A tryptophan near the C-terminus marks this site on RecO, a DNA recombination and repair protein from Bacilli. Around it lies a largely helical, hydrophobic surface bordered by charged side chains. Every structure and every effect on binding described here is predicted by computation, not measured.

The target sequence is: MADASIQDRQPDPALFAFLEQTLQLIDRGLDYEILTNIFEMQILSRFGVSLNIHECCVCHRVGLPFDFSFRLGGVLCPDHYDRDERRAHWDPNALYLLDRFQAVKFSELETISIHDEMKKELRKCLDQLYDEYVGIHLKAKKFIDSLGSWGEILKD

The starting design, a 66-residue minibinder, is: EPFELAFFPDDDGYFFLARRNDDGTYTLYLYRYDEDDDEFEELFKRTFNKPSFANALRFIARVFFR

Predicted complex (target, then binder):
Amino acid sequence: MADASIQDRQPDPALFAFLEQTLQLIDRGLDYEILTNIFEMQILSRFGVSLNIHECCVCHRVGLPFDFSFRLGGVLCPDHYDRDERRAHWDPNALYLLDRFQAVKFSELETISIHDEMKKELRKCLDQLYDEYVGIHLKAKKFIDSLGSWGEILKD
Amino acid sequence: EPFELAFFPDDDGYFFLARRNDDGTYTLYLYRYDEDDDEFEELFKRTFNKPSFANALRFIARVFFR
């Protein structure tokens, strides 16, 4: 029988299947930036982060132009923006997309086209979510710098 | 055969390896090291053309080396 501490530290097989599936879609030519955003939204739970961005955290209404509140850990509809004077001021369309990304299944994913301006907004939102709730930063630059001559691959 | 690139996410005993193939493609591997058995387990591998491999590296950098 395997040691329970070893089993507790082993990665979830579903995570590696999800990782492999994501890499397959990148290889097939789907937009890697969008796939990265989907992956990041769906793995938040592994950092202990569970966000309900589908409904206002005060009144529970859906389908409204939401803004995000880090302090409340959720979204606010226009009637309740005043509940957090330091709310994020994110584009409501970005929050709509992030909500869809939480639920998307790669088996059902079609080619997605998102304007560059919205991609910049999504990148900003996810960076802020990870900075606030996960706290892991700056390693991507160190990784890129450590590639040495292989860094030329990224310049294409 | 020696690996040309190895990189390690933090703290979990997992690491990526990559090699450049003679035909201009790149193979990416994910391994886990089992400390108790002193064994390496290949979790998956995939061979990419050059543009797709660059995108795979960008994805990995964003997610695992944030």

The binder lays a four-stranded sheet and a helix against the target. Its L5, Y26 and F53 gather around that tryptophan, W150, while its F59 sits among the target's L19, T22, L23, I26, T36 and F39. Swaps always refer to the binder, and each candidate is made from and compared with the current lead, initially the starting design.

## Candidate 1: two loops and strand 3

With D10E, Y26M and D36F, the design ranks lower. E10 gains a salt bridge to the target's K142, and F36 finds no steady partner. M26 only grazes the target's W150, whereas tyrosine rested on both W150 and I153, so lost aromatic packing may be the cost.

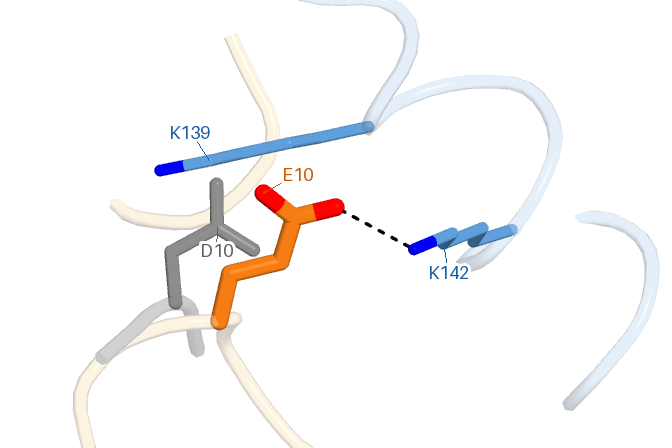
D10E beside the target's K139 and K142, with the old side chain gray, the new one orange and target residues blue. The close-ups each come from a single predicted structure, whose polar contacts are dashed; a bond that most other predictions lack is treated as absent in the text.

## Candidate 2: three loop positions

D10Y, N49Q and F65S make the design far less likely to bind, by the model, and no reliable pose emerges. Of the original residues, only F65 had a substantial role, meeting the target's F143 and the backbone of A140. That makes F65S a suspect, though it is not isolated.

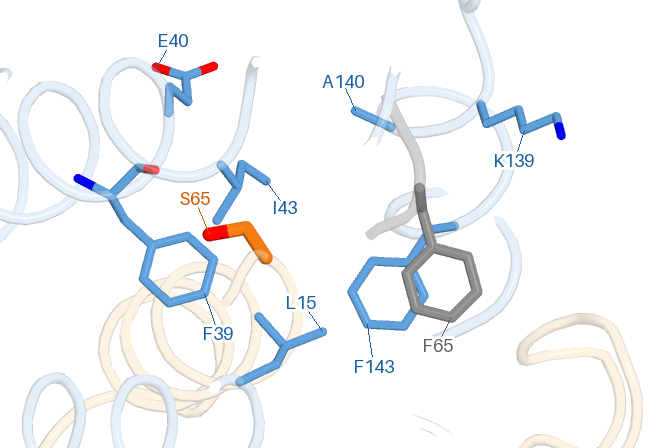
F65S laid onto the earlier design's pose, near target residues including A140 and F143.

## Candidate 3: histidine at 59

Under F59H alone, the modelled interface deteriorates sharply. Histidine hydrogen-bonds to the target's T22 and T36 but loses the phenylalanine's contacts with L19 and L23. New hydrogen bonds apparently cannot pay for putting a polar ring in a mostly hydrophobic pocket.

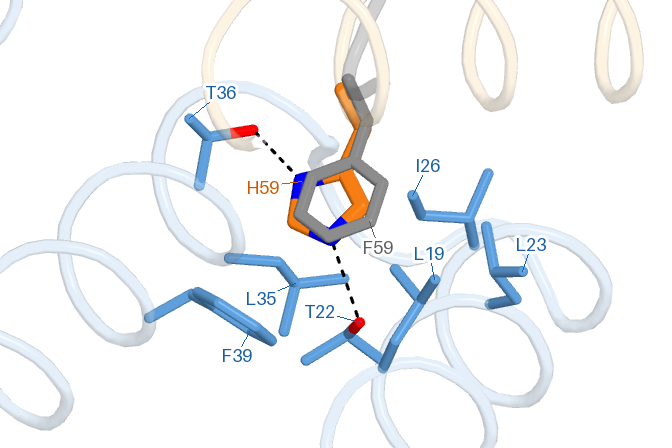
F59H among target residues including L19, T22, L23 and T36.

## Candidate 4: a hydroxyl on strand 1

F7Y leaves the ranking essentially unchanged. The ring moves from the target's F143 to K142, and the binder's R58, F65 and R66 lose hydrogen bonds to the target backbone. These contacts do not explain the even result, and F7 stays.

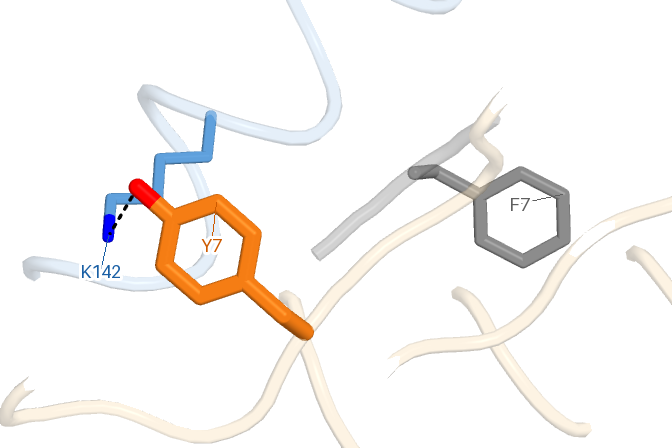
F7Y beside the target's K142, with the old binder laid onto the new pose.

## Candidate 5: isoleucine at 59

The F59I candidate ranks far lower, and the model cannot place it with confidence. Hydrophobicity alone is evidently not enough for this pocket. Isoleucine branches next to the backbone and may fit poorly where phenylalanine reached from the target's L19 to F39.

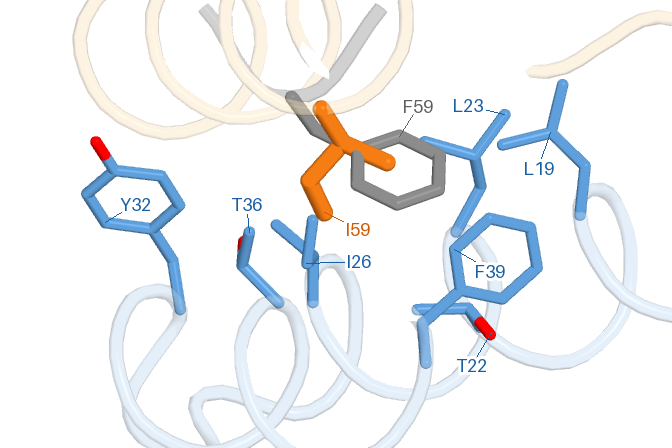
F59I among target residues including L19, I26 and F39.

## Candidate 6: strand 4 and the helix

F44R, F48K and R58F together leave the design much less likely to bind, by the model, with no trustworthy pose. Both original phenylalanines covered the target's L23, and R58 lay against its Y32 and L154. Putting charges over a leucine is plausibly costly, but any of the swaps could contribute.

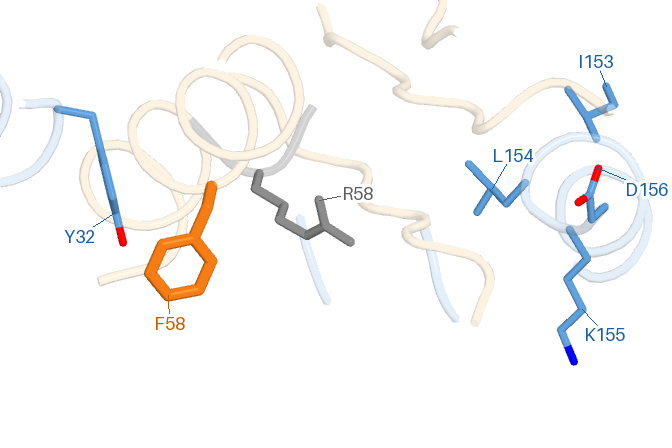
R58F near target residues including Y32 and L154.

## Candidate 7: along the helix and beyond

With S52N, R62W and F65Q, the modelled interface deteriorates greatly. The pose shifts, though N52 keeps the hydrogen bond to the backbone of the target's D27. W62 hydrogen-bonds to the target's E40 but forfeits arginine's salt bridge with D127, and Q65 leaves F143. The binder's R66 also loses its salt bridge to E40, so weaker charge pairing and lost aromatic packing may both matter.

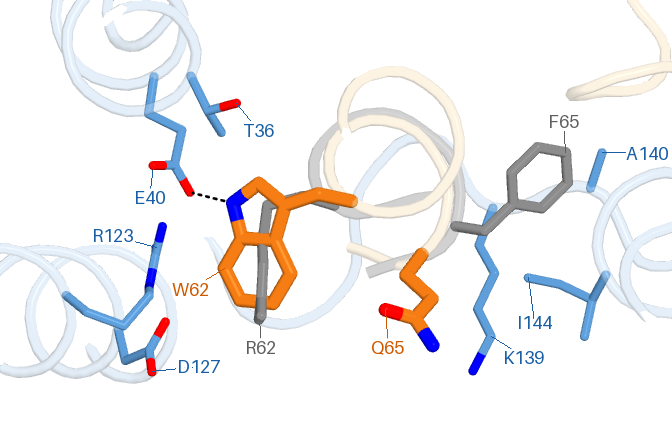
R62W and F65Q near target residues including E40, D127 and A140.

## Candidate 8: an acid at 61

A61D ranks about level with the current lead and is not carried forward. Aspartate keeps alanine's contact with the target's F143 and adds I144, while the binder's last two residues lose backbone hydrogen bonds. The contacts do not show why a charge is tolerated here.

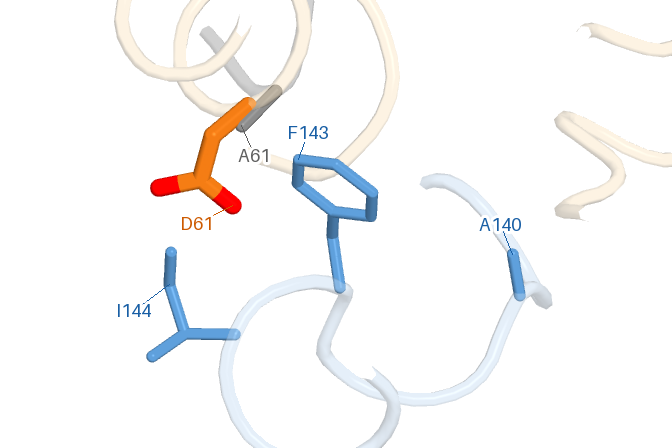
A61D beside the target's A140, F143 and I144.

## Candidate 9: arginine at 52

S52R improves the modelled interface and becomes the current lead. Like serine, arginine hydrogen-bonds to the backbone of the target's D27, but it also lies against D27 and G29. The gain probably comes from the longer side chain covering more of this edge while preserving the bond.

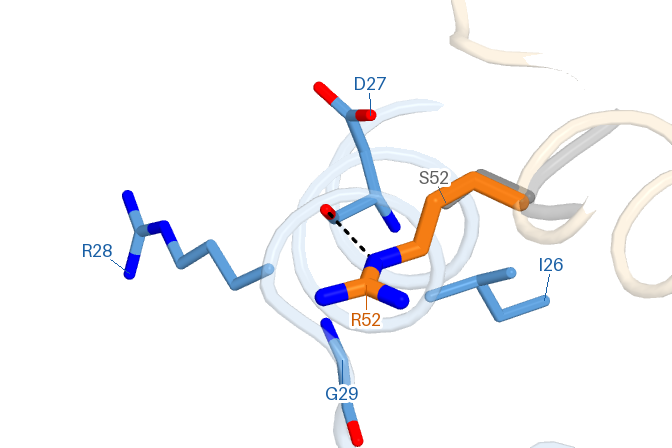
S52R beside the target's I26, D27, R28 and G29.

## Candidate 10: a loop, strand 2 and the helix

The combination of D12G, R19N and K50F ranks lower. Position 12 has no steady contact either way, N19 gives up a faint touch on the target's W150, and F50 meets I153 as lysine did. The loss may be indirect, since the binder's F16 and Y26 slip off the target's L19 and I153, respectively.

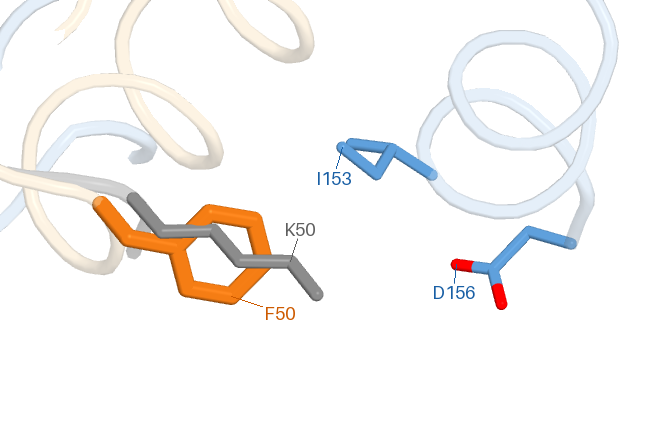
K50F beside the target's I153 and D156.

## Candidate 11: strands 1 and 3 and the helix

After E4S, L28V and A56E, binding is far less likely, by the model, and the pose is uncertain. E4 only brushed the target's W150, L28 rested on L23, and A56 lay just within reach of L23 and I26. Glutamate may crowd that hydrophobic patch and valine may fall short of it, but their effects cannot be separated.

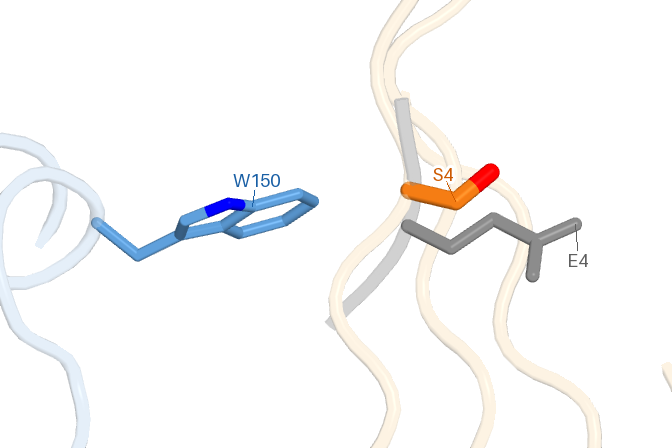
E4S laid onto the earlier design's pose, beside the target's W150.

## Candidate 12: the C-terminal residue

R66Y causes the modelled interface to deteriorate. Tyrosine keeps contact with the target's Y130 and hydrogen-bonds to D127 and the backbone of L138, but arginine's salt bridges to E40 and D127 vanish. This acidic pair seems to prefer a positive charge to a neutral hydrogen-bond donor.

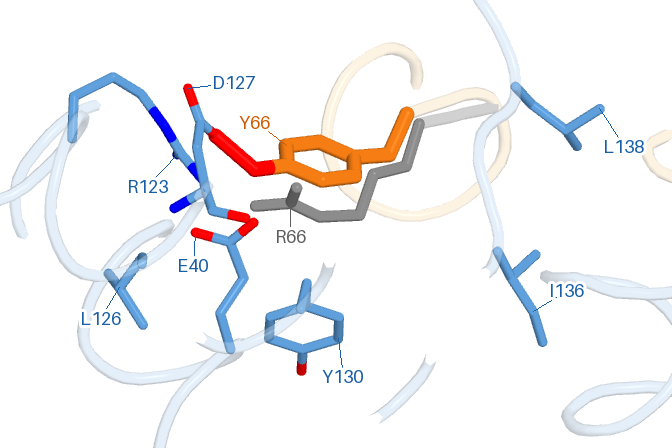
R66Y among target residues including E40, D127 and Y130.

## Candidate 13: two strands and the helix end

Y26R, R46A and F64I yield a design that ranks much lower. R26 forms a salt bridge with the target's D156 but abandons W150 and I153. A46 loses arginine's contact with the target's Q24 and its salt bridge to D27, and I64 no longer reaches L19. The new charge pair appears to be poor compensation for such scattered losses.

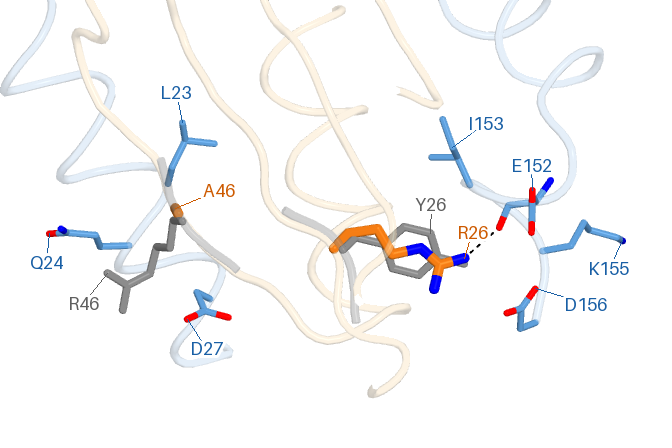
Y26R and R46A with target residues including Q24, D27, I153 and D156.

## Candidate 14: strand 1, a loop and the helix

With F7L, D10S and F53E, the design is far less likely to bind, by the model. The pose shifts, L7 leaves the target's F143, and S10 merely skims the target's R46. E53 holds neither W150 nor I153, where phenylalanine touched both. Replacing that ring with a charge is a plausible cause, though not an isolated one.

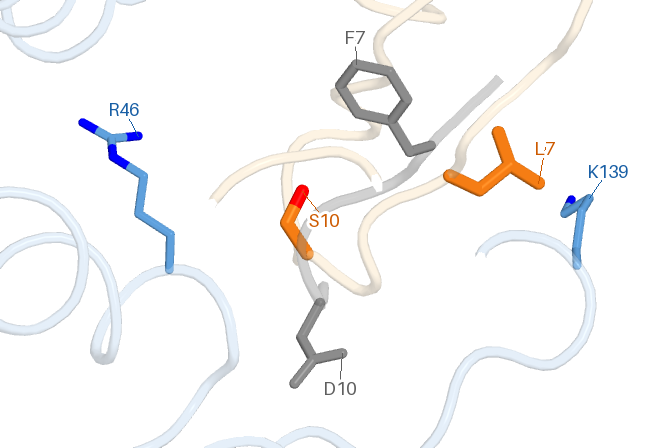
F7L and D10S with the target's R46 and K139, the old binder laid onto the new pose.

## Candidate 15: a loop, strand 4 and position 59

The candidate carrying F3N, K45H and F59M ranks higher and becomes the current lead. N3 only grazes the target's W150, and H45 makes no steady contact. M59 keeps all of phenylalanine's partners except L23, while the binder's F7 and F64 gain the target's L147 and F39, respectively. Flexible methionine may let the surfaces settle together, but the credit belongs to the swaps as a group.

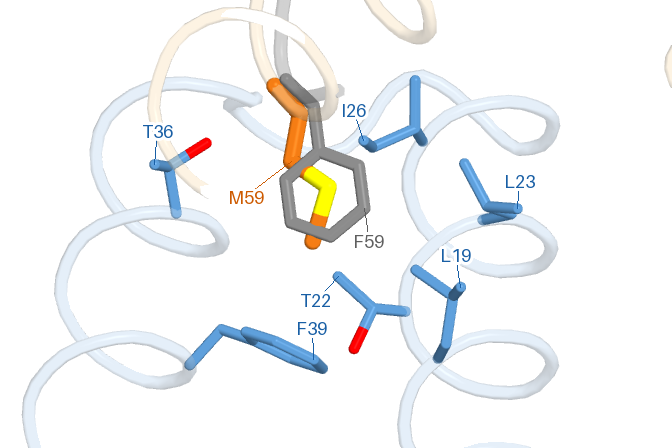
F59M among the target's L19, T22, L23, I26, T36 and F39.

## Candidate 16: strand 2 and two helix positions

The modelled interface deteriorates with A18P, R52S and M59L. P18 still touches the target's W150, although proline generally suits strands poorly. S52 loses arginine's hydrogen bond and packing at the target's D27, consistent with candidate 9. L59 keeps the target's I26 and T36 and adds L35, but misses L19, T22 and F39.

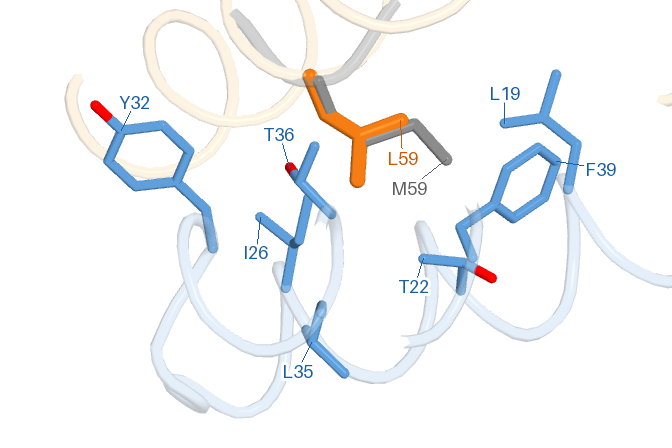
M59L among target residues including L19, T22, L35 and F39.

## Candidate 17: strands 1 and 4 and the helix

L5Y, F44A and V63A send the design far down the ranking. In a shifted pose, Y5 keeps leucine's contacts and adds hydrogen bonds to the target's S146, while A63 still meets F39 and adds L15. A44 retains the target's E20 but loses L19 and L23, which suggests that losing the ring outweighs those gains.

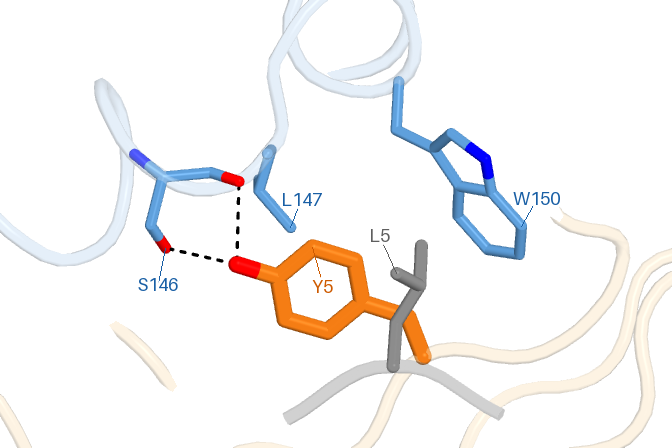
L5Y beside the target's S146, L147 and W150.

## What the predictions favor

The best design overall is candidate 15, which carries F3N, K45H, S52R and F59M. It ranks far higher than the start, and its predicted interface is confident.

Its sequence is: EPNELAFFPDDDGYFFLARRNDDGTYTLYLYRYDEDDDEFEELFHRTFNKPRFANALRMIARVFFR

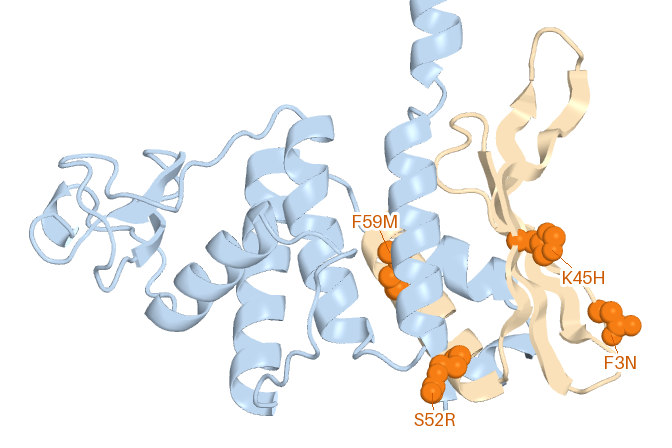
The final complex, with the target pale blue, the binder pale orange and side chains that differ from the start as orange spheres.

The predictions favor a hydrophobic center. Binder position 59 does best with methionine or phenylalanine, which span the pocket from the target's L19 to F39; histidine and isoleucine fare very poorly. Aromatic residues appear preferable at binder positions 26 and 53, against the target's W150 and I153, at 44, over L19 and L23, and at 65, against F143, although that evidence comes from combined swaps.

At the edges, the predictions favor arginine: at binder position 52, along the target's D27 and G29, and at 66, pairing with E40 and D127. The binder's R46 and R62 probably help through similar salt bridges. Positions 7 and 61 tolerate tyrosine and aspartate, respectively. The changes to avoid are those that shrink or charge the central hydrophobic side chains, or that trade their packing or an established salt bridge for new hydrogen bonds.